# Side-chain replacements in a minibinder against a Burkholderia protein

The target is a Suppressor of fused-like domain-containing protein from Burkholderia.

Target sequence: MVPEANEAARQAARQAIARHVMTLFDGMPKSRPFTRDARELAVLSVADAPDEEVVSYSTAGLCEVALDTGGFDTRIELCGAMPDDVAHWPEILAAAAFELAAAASPVRPGVVVRDVVARFHPKTTVPHLYLSIPFIWNDGEFPECRVDDTRINWLQCFPVSDDEARLAGELGADGFESRLDEADIDTYDLRRKSL

Starting binder: GYSREEIAAVVIRLLPQHEDEVRAFARGEQVLSEEFARDAFEEFRRVRRRYLRSGSPELERSVDFLADALMFFLEDQRDQ

Predicted starting complex, target first:
């Protein structure tokens, strides 16, 4: 039993994540804790990032879980951004993280976490979260965070429709994301039309 | 990370308008305020920009001390 040693390592990682977020989102984060099934994590938020009236979010604590990252030696945190008038985004991001922590499924760009948006926005046209390489901050530069020998990388979550989730599985991440880019979809719009 | 005393020694020079508060923080007598955090974050941004242009080890150290002070603020805020 080594809960005190594990707690010190958890605290060091949480602080490194907060410092990393502070530089990437260019703001002092606020922290909200979430608990499910005896697992605790936080969601950090920074207002007016990357743009005015948008809030950027990051989880802090998903990295404590050794997820199946397809052979890459990395831990994962989630990030995303939404207009400041879109409710419940910290809850949505936390729910996605808890579902990933509980699943045996691989976690990588192209993965979809189903229905986590719809649970909080029943009228949404884009009920699921898609995981991508971060692209909306710092011209797409989202460097990894290192804590001792642990590498922590981020996946950006944005909402997608049922049809888009199916298309992502059919085309793979690169093909699907090319289609989204060609259509110039608005990742902030929970009522946007599906591809 | 740095101790409260180590943080105070550097941060007082960077933010002299907060000297009394930072000394009290170093003695464990009070938490850092939101006003301190705003000023410390703006100084963190300023010093970090200078560090990225120059690579100066002294500027890097200043960034680290400001960041650690802000981490203490964030931890105290979570306890509320």
């Amino acid at each position: 039993m080594v809960p005190e040693a594990n707690e010190a390592a958890r605290q060091a990682a949480r602080q490194a994540i907060a410092r990393h977020v502070m530089t990437l989102f260019d703001g002092m984060p606020k922290s909200r804790p979430f608990t499910r099934d005896a697992r605790e994590l936080a969601v950090l938020s920074v207002a007016d990032a990357p743009d005015e009236e948008v809030v950027s979010y990051s989880t802090a604590g998903l990295c404590e879980v050794a997820l199946d990252t397809g052979g890459f030696d990395t831990r994962i945190e989630l990030c995303g951004a939404m207009p400041d008038d879109v409710a419940h985004w910290p809850e949505i991001l936390a729910a996605a993280a808890f579902e990933l922590a509980a699943a045996a499924s691989p976690v990588r760009p192209g993965v979809v976490v189903r229905d986590v948006v719809a649970r909080f926005h029943p009228k949404t046209t884009v009920p699921h979260l898609y995981l991508s390489i971060p692209f909306i901050w710092n011209d797409g530069e989202f460097p990894e965070c290192r804590v001792d020998d642990t590498r922590i990388n981020w996946l950006q979550c944005f909402p997608v429709s049922d049809d888009e989730a199916r298309l992502a599985g059919e085309l793979g991440a690169d093909g699907f994301e090319s289609r989204l880019d060609e259509a110039d979809i608005d990742t902030y719009d929970l009522r946007r039309k599906s591809l | 990370g740095y101790s409260r005393e180590e943080i105070a020694a550097v941060v007082i020079r960077l933010l002299p308008q907060h000297e009394d508060e930072v000394r009290a923080f170093a003695r464990g007598e009070q938490v850092l305020s939101e006003e301190f955090a705003r000023d410390a974050f703006e100084e963190f941004r300023r010093v970090r920009r200078r560090y990225l242009r120059s690579g100066s080890p002294e500027l890097e150290r200043s960034v680290d001390f400001l960041a650690d002070a802000l981490m203490f603020f964030l931890e105290d805020q979570r306890d509320q």

All structures and binding outcomes here are predictions from a modeled interface, not measurements.

## 1. V63L and E75R

With V63L and E75R in binder helix 4, the candidate is inferior to the starting sequence by the score. It cannot be placed reliably on the target. E75 hydrogen-bonds to target Q11 and Q15, which a longer, positive arginine may fail to do, while V63 has little contact to lose.

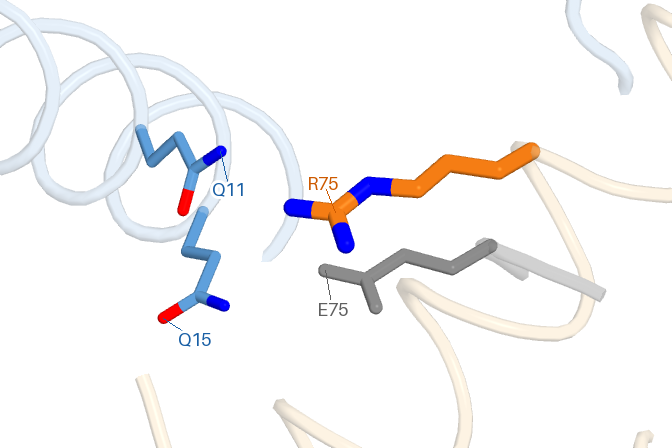
E75R near target Q11 and Q15, with the old side chain gray, the new one orange and target residues blue. Each close-up shows one of several predicted models, with close polar atoms joined by dashes; the text goes by what most predictions agree on, which may be fewer bonds.

## 2. R48A and L70Y

R48A in helix 3 and L70Y in helix 4 are expected to give a far weaker binder. No dependable pose emerges. Alanine probably loses R48's contact with target T23, and tyrosine may be too bulky where L70 meets target M22 and M28.

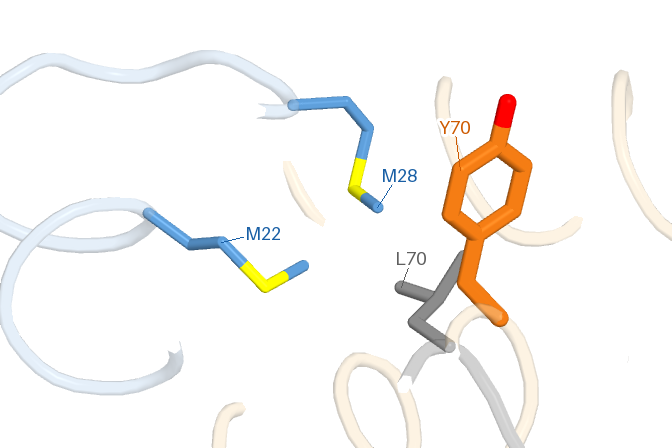
L70Y beside target M22 and M28.

## 3. F41I and R48H

The helix 3 replacements F41I and R48H are inferior by the score. The binding geometry is uncertain, but branched isoleucine may cover target M22, D26 and G27 less well than phenylalanine, and histidine may fall short of target T23.

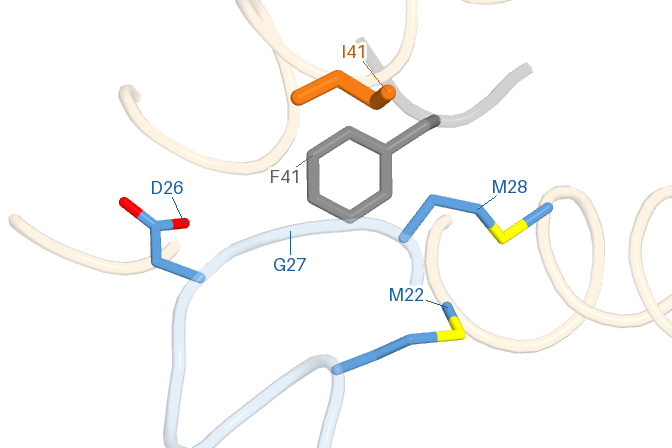
F41I with target M22, D26, G27 and M28.

## 4. E75T and R78Q

Combining E75T and R78Q in helix 4 makes the candidate far inferior by the score. Glutamine removes a positive charge near target R14, but threonine may be too short for E75's hydrogen bonds. Neither effect can be checked without a trustworthy pose.

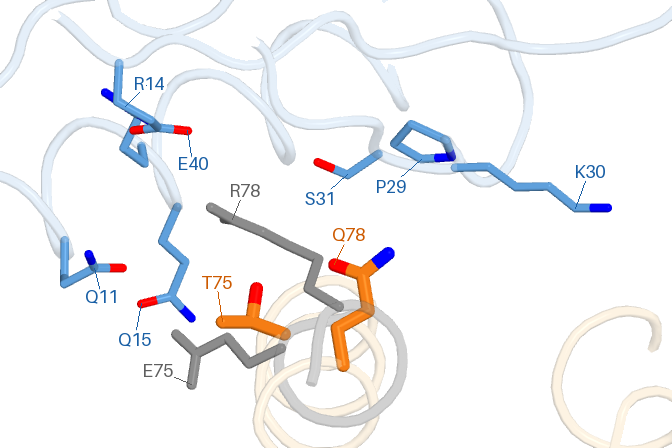
R78Q and E75T near target Q11, R14, Q15 and S31.

## 5. R45V

R45V, alone in helix 3, is expected to weaken binding greatly. In the parent sequence, R45 forms a salt bridge with target D26. Valine cannot, and the model finds no convincing placement, suggesting that this charge pair anchors the helix.

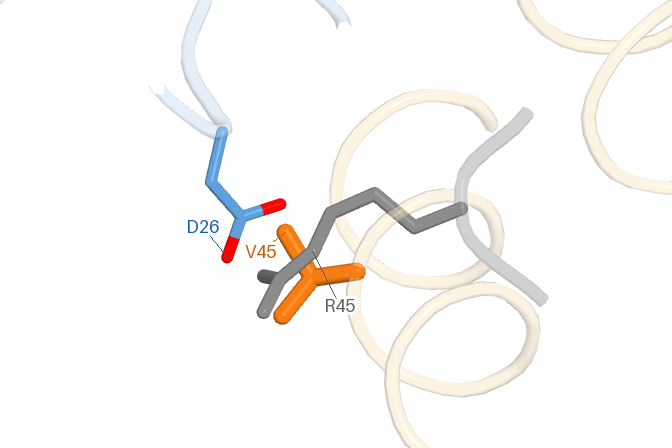
R45V opposite target D26.

## 6. F72D and L74W

With F72D and L74W in helix 4, the candidate is superior by the score and becomes the parent sequence. L74 rests only on target P29, whereas tryptophan also reaches A18, M28 and S31, and its ring NH can supply the new hydrogen bond to the P29 backbone.

D72 merely grazes target Q15, where F72 had no stable contact, so tryptophan is the likelier contributor, though the pair does not isolate it. Elsewhere, binder F44 leaves target T23, binder F73 leaves target M28, and binder R78 moves away from target R14.

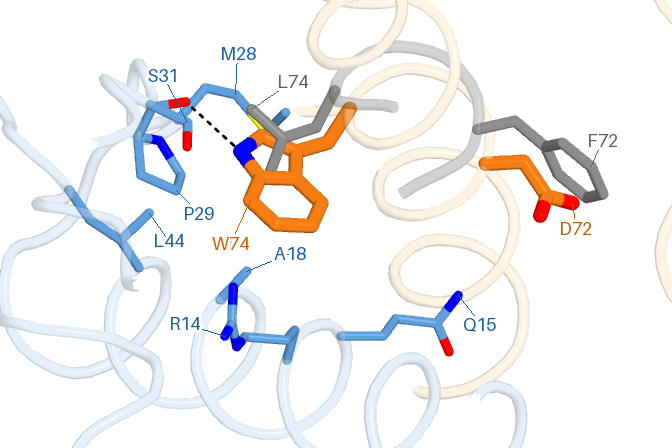
L74W and F72D with target Q15, A18, M28, P29 and S31.

## 7. F41Y and L70V

F41Y in helix 3 with L70V in helix 4 is predicted to make a much weaker binder. Both parent residues lie against target M22 and M28. The new pose is unresolved, but an added hydroxyl and a shorter aliphatic chain could each fit this nonpolar patch poorly.

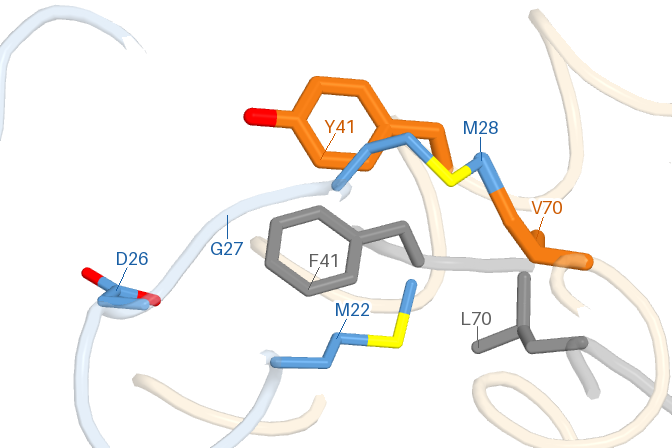
F41Y and L70V around target M22, D26, G27 and M28.

## 8. W74G and R78L

The helix 4 pair W74G and R78L is far inferior by the score. It yields no reliable complex. Glycine removes the whole tryptophan ring and tends to loosen helices, while leucine cannot keep R78's hydrogen bond to target Q11.

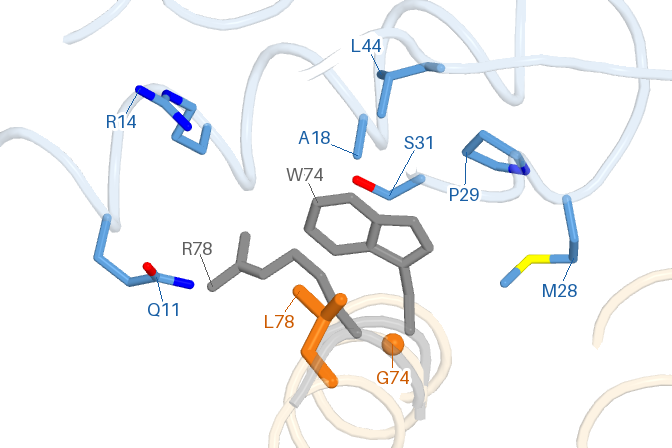
W74G and R78L laid onto the parent's pose, near target Q11, A18, M28, P29 and S31.

## 9. W74F

On its own, W74F is expected to give a weaker binder. Phenylalanine keeps tryptophan's packing partners and adds target L44, but cannot hydrogen-bond to the target P29 backbone. Binder F41 also loses target M28. Tryptophan's advantage therefore seems to include its polar NH.

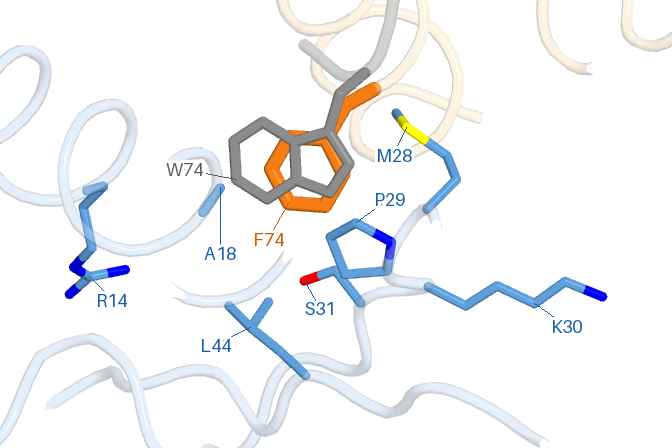
W74F among target A18, M28, P29, S31 and L44.

## 10. R48N and R78E

R48N in helix 3 and R78E in helix 4 leave the candidate far inferior by the score. Its placement is doubtful. The shorter side chains may give up R48's contact with target T23 and R78's contacts with target Q11 and S31.

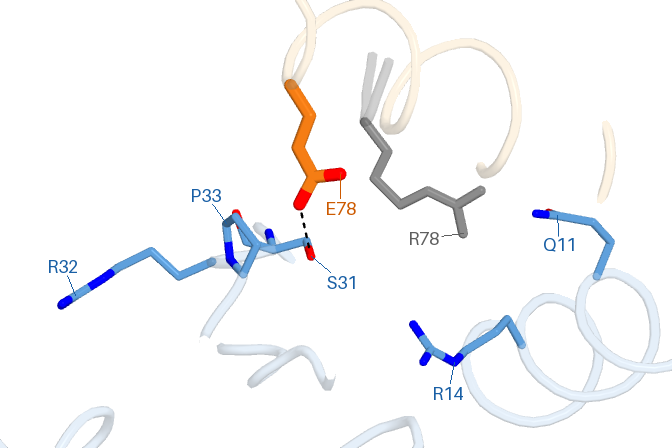
R78E near target Q11, R14 and S31.

## 11. F25W and E75D

F25W in helix 2 and E75D in helix 4 give a predicted stronger binder, and both enter the parent sequence. E75 by now only brushes target Q11 and Q15, while the shorter aspartate settles against Q15 with a hydrogen bond. That may explain the gain, although position 25, which has no lasting target contact before or after, could act indirectly. Binder R78 leaves target S31 and again approaches target R14.

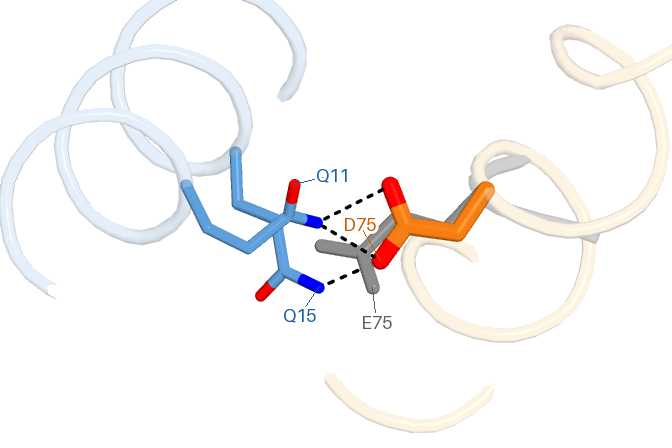
E75D with target Q11 and Q15.

## 12. R78Q

The single helix 4 replacement R78Q is superior by the score and is carried forward. Neutral glutamine trades a hydrogen bond to target Q11 for one to S31 and probably relieves repulsion from target R14. Binder D68 also gains a salt bridge with target R19. This points to E75T as the liability in candidate 4, though the parent sequence differed.

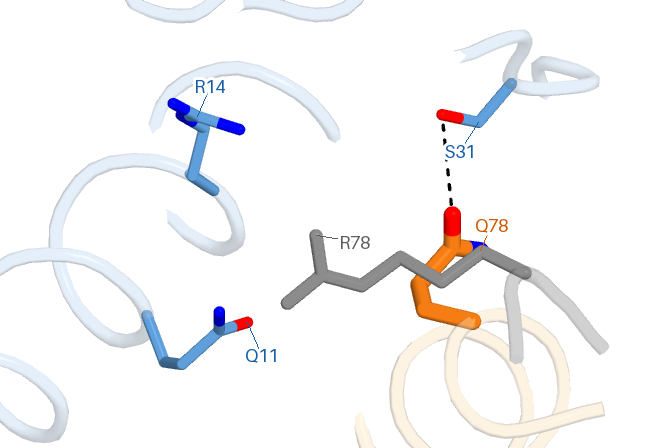
R78Q with target Q11, R14 and S31.

## 13. F41M and W74R

F41M in helix 3 with W74R in helix 4 is expected to bind far more weakly. Arginine keeps the hydrogen bond to the target P29 backbone but no longer packs against A18 or P29, suggesting that the bond alone is insufficient. M41 lacks phenylalanine's contact with target D26, whose backbone now bonds to binder R45. Binder M71 loses target Q15 and M28, and binder Q78 loses target S31.

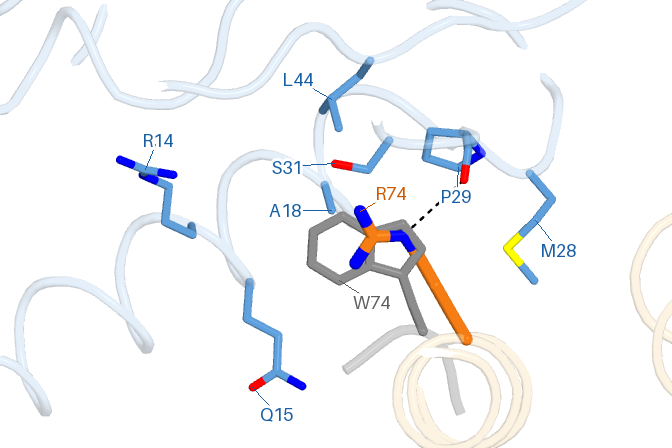
W74R near target A18, M28, P29 and S31.

## 14. F41M and L52E

Pairing F41M with L52E in helix 3 is superior by the score, giving a new parent sequence. Flexible methionine stays on target M22, G27 and M28 but releases D26, perhaps making room for the binder's arginines: R45 gains a hydrogen bond to the D26 backbone, and R48 a salt bridge to its side chain. Binder D64 adds a backbone hydrogen bond with target R19, which binder A67 no longer packs against.

Position 52 has no persistent target contact with either side chain, but may share the credit. In hindsight, W74R is the likely cause of candidate 13's decline.

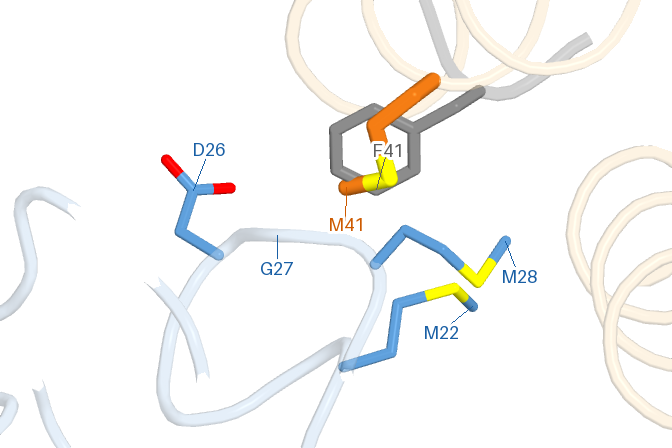
F41M against target M22, D26, G27 and M28.

## 15. D68A and M71D

D68A and M71D in helix 4 produce a much weaker predicted binder. No credible pose is found. Alanine cannot form the salt bridge to target R19, and aspartate would put a charge where M71 nestles among target Q15, A18, R19, M22 and M28.

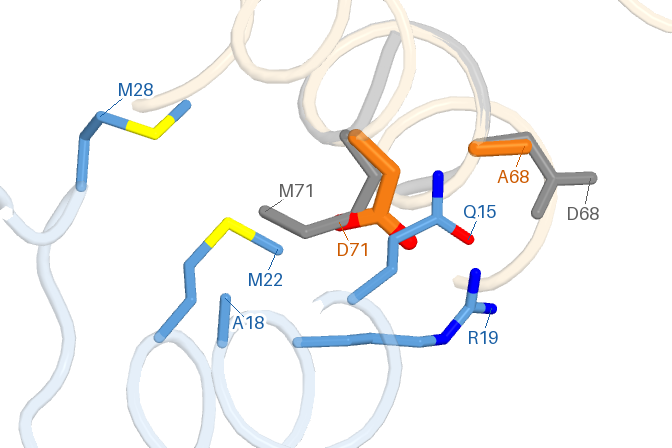
M71D and D68A laid onto the parent's pose, with target Q15, A18, R19, M22 and M28.

## 16. R45E and A67K

With R45E in helix 3 and A67K in helix 4, the candidate is far inferior by the score. Both bring like charges together: E45 faces target D26, and K67 lies against target R19. Repulsion plausibly outweighs lysine's new hydrogen bond to target T23. Binder D64 also loses its salt bridge, and binder M41 and F44 each lose a target methionine contact.

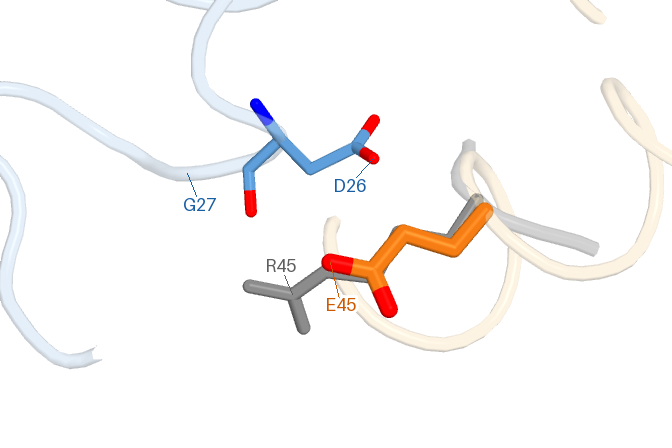
R45E beside target D26 and G27.

## 17. M71L and W74F

The helix 4 replacements M71L and W74F are expected to make a far weaker binder. Leucine keeps target A18 and R19 but misses Q15, M22 and M28, and phenylalanine again forfeits the bond to target P29 despite reaching S31 and L44. The drop exceeds that of W74F alone in an earlier parent sequence, suggesting that methionine's reach matters.

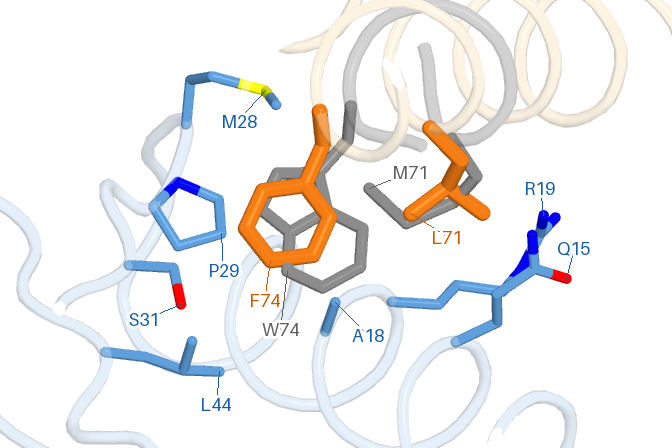
W74F and M71L with target Q15, A18, R19, M28 and P29.

## What the target wants from a binder

Candidate 14 is the best overall, far superior to the start by the score, with a confidently modeled interface. It carries F25W, F41M, L52E, F72D, L74W, E75D and R78Q.

Final binder: GYSREEIAAVVIRLLPQHEDEVRAWARGEQVLSEEFARDAMEEFRRVRRRYERSGSPELERSVDFLADALMDFWDDQQDQ

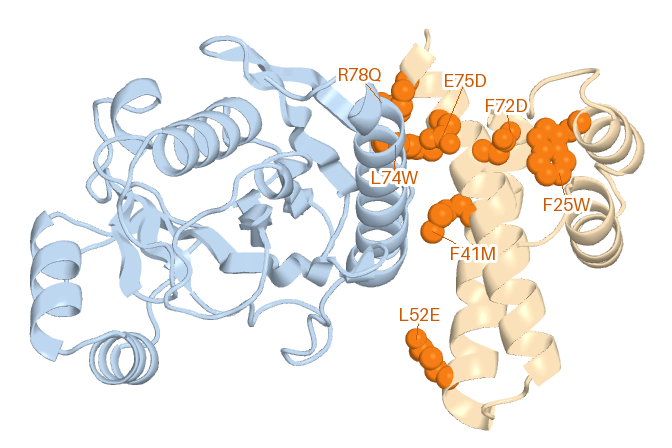
The final complex, with the target pale blue, the binder pale orange and side chains that differ from the start as orange spheres.

The predictions favor nonpolar cover for the target's M22 and M28 patch, supplied by binder M41, F44, L70 and M71. At binder position 74 they favor tryptophan, which combines broad packing with a hydrogen bond to the target P29 backbone.

Around this core, they favor complementary charges: binder R45 and R48 facing target D26, and binder D64 and D68 facing target R19. At the edge, binder D75 and neutral Q78 provide hydrogen bonds to target Q15 and S31.

They argue against removing binder R45 or W74, and against placing like charges near target R14, R19 or D26. Resizing binder L70 and putting a shorter or charged residue at 71 also look unfavorable, though that evidence comes only from paired replacements.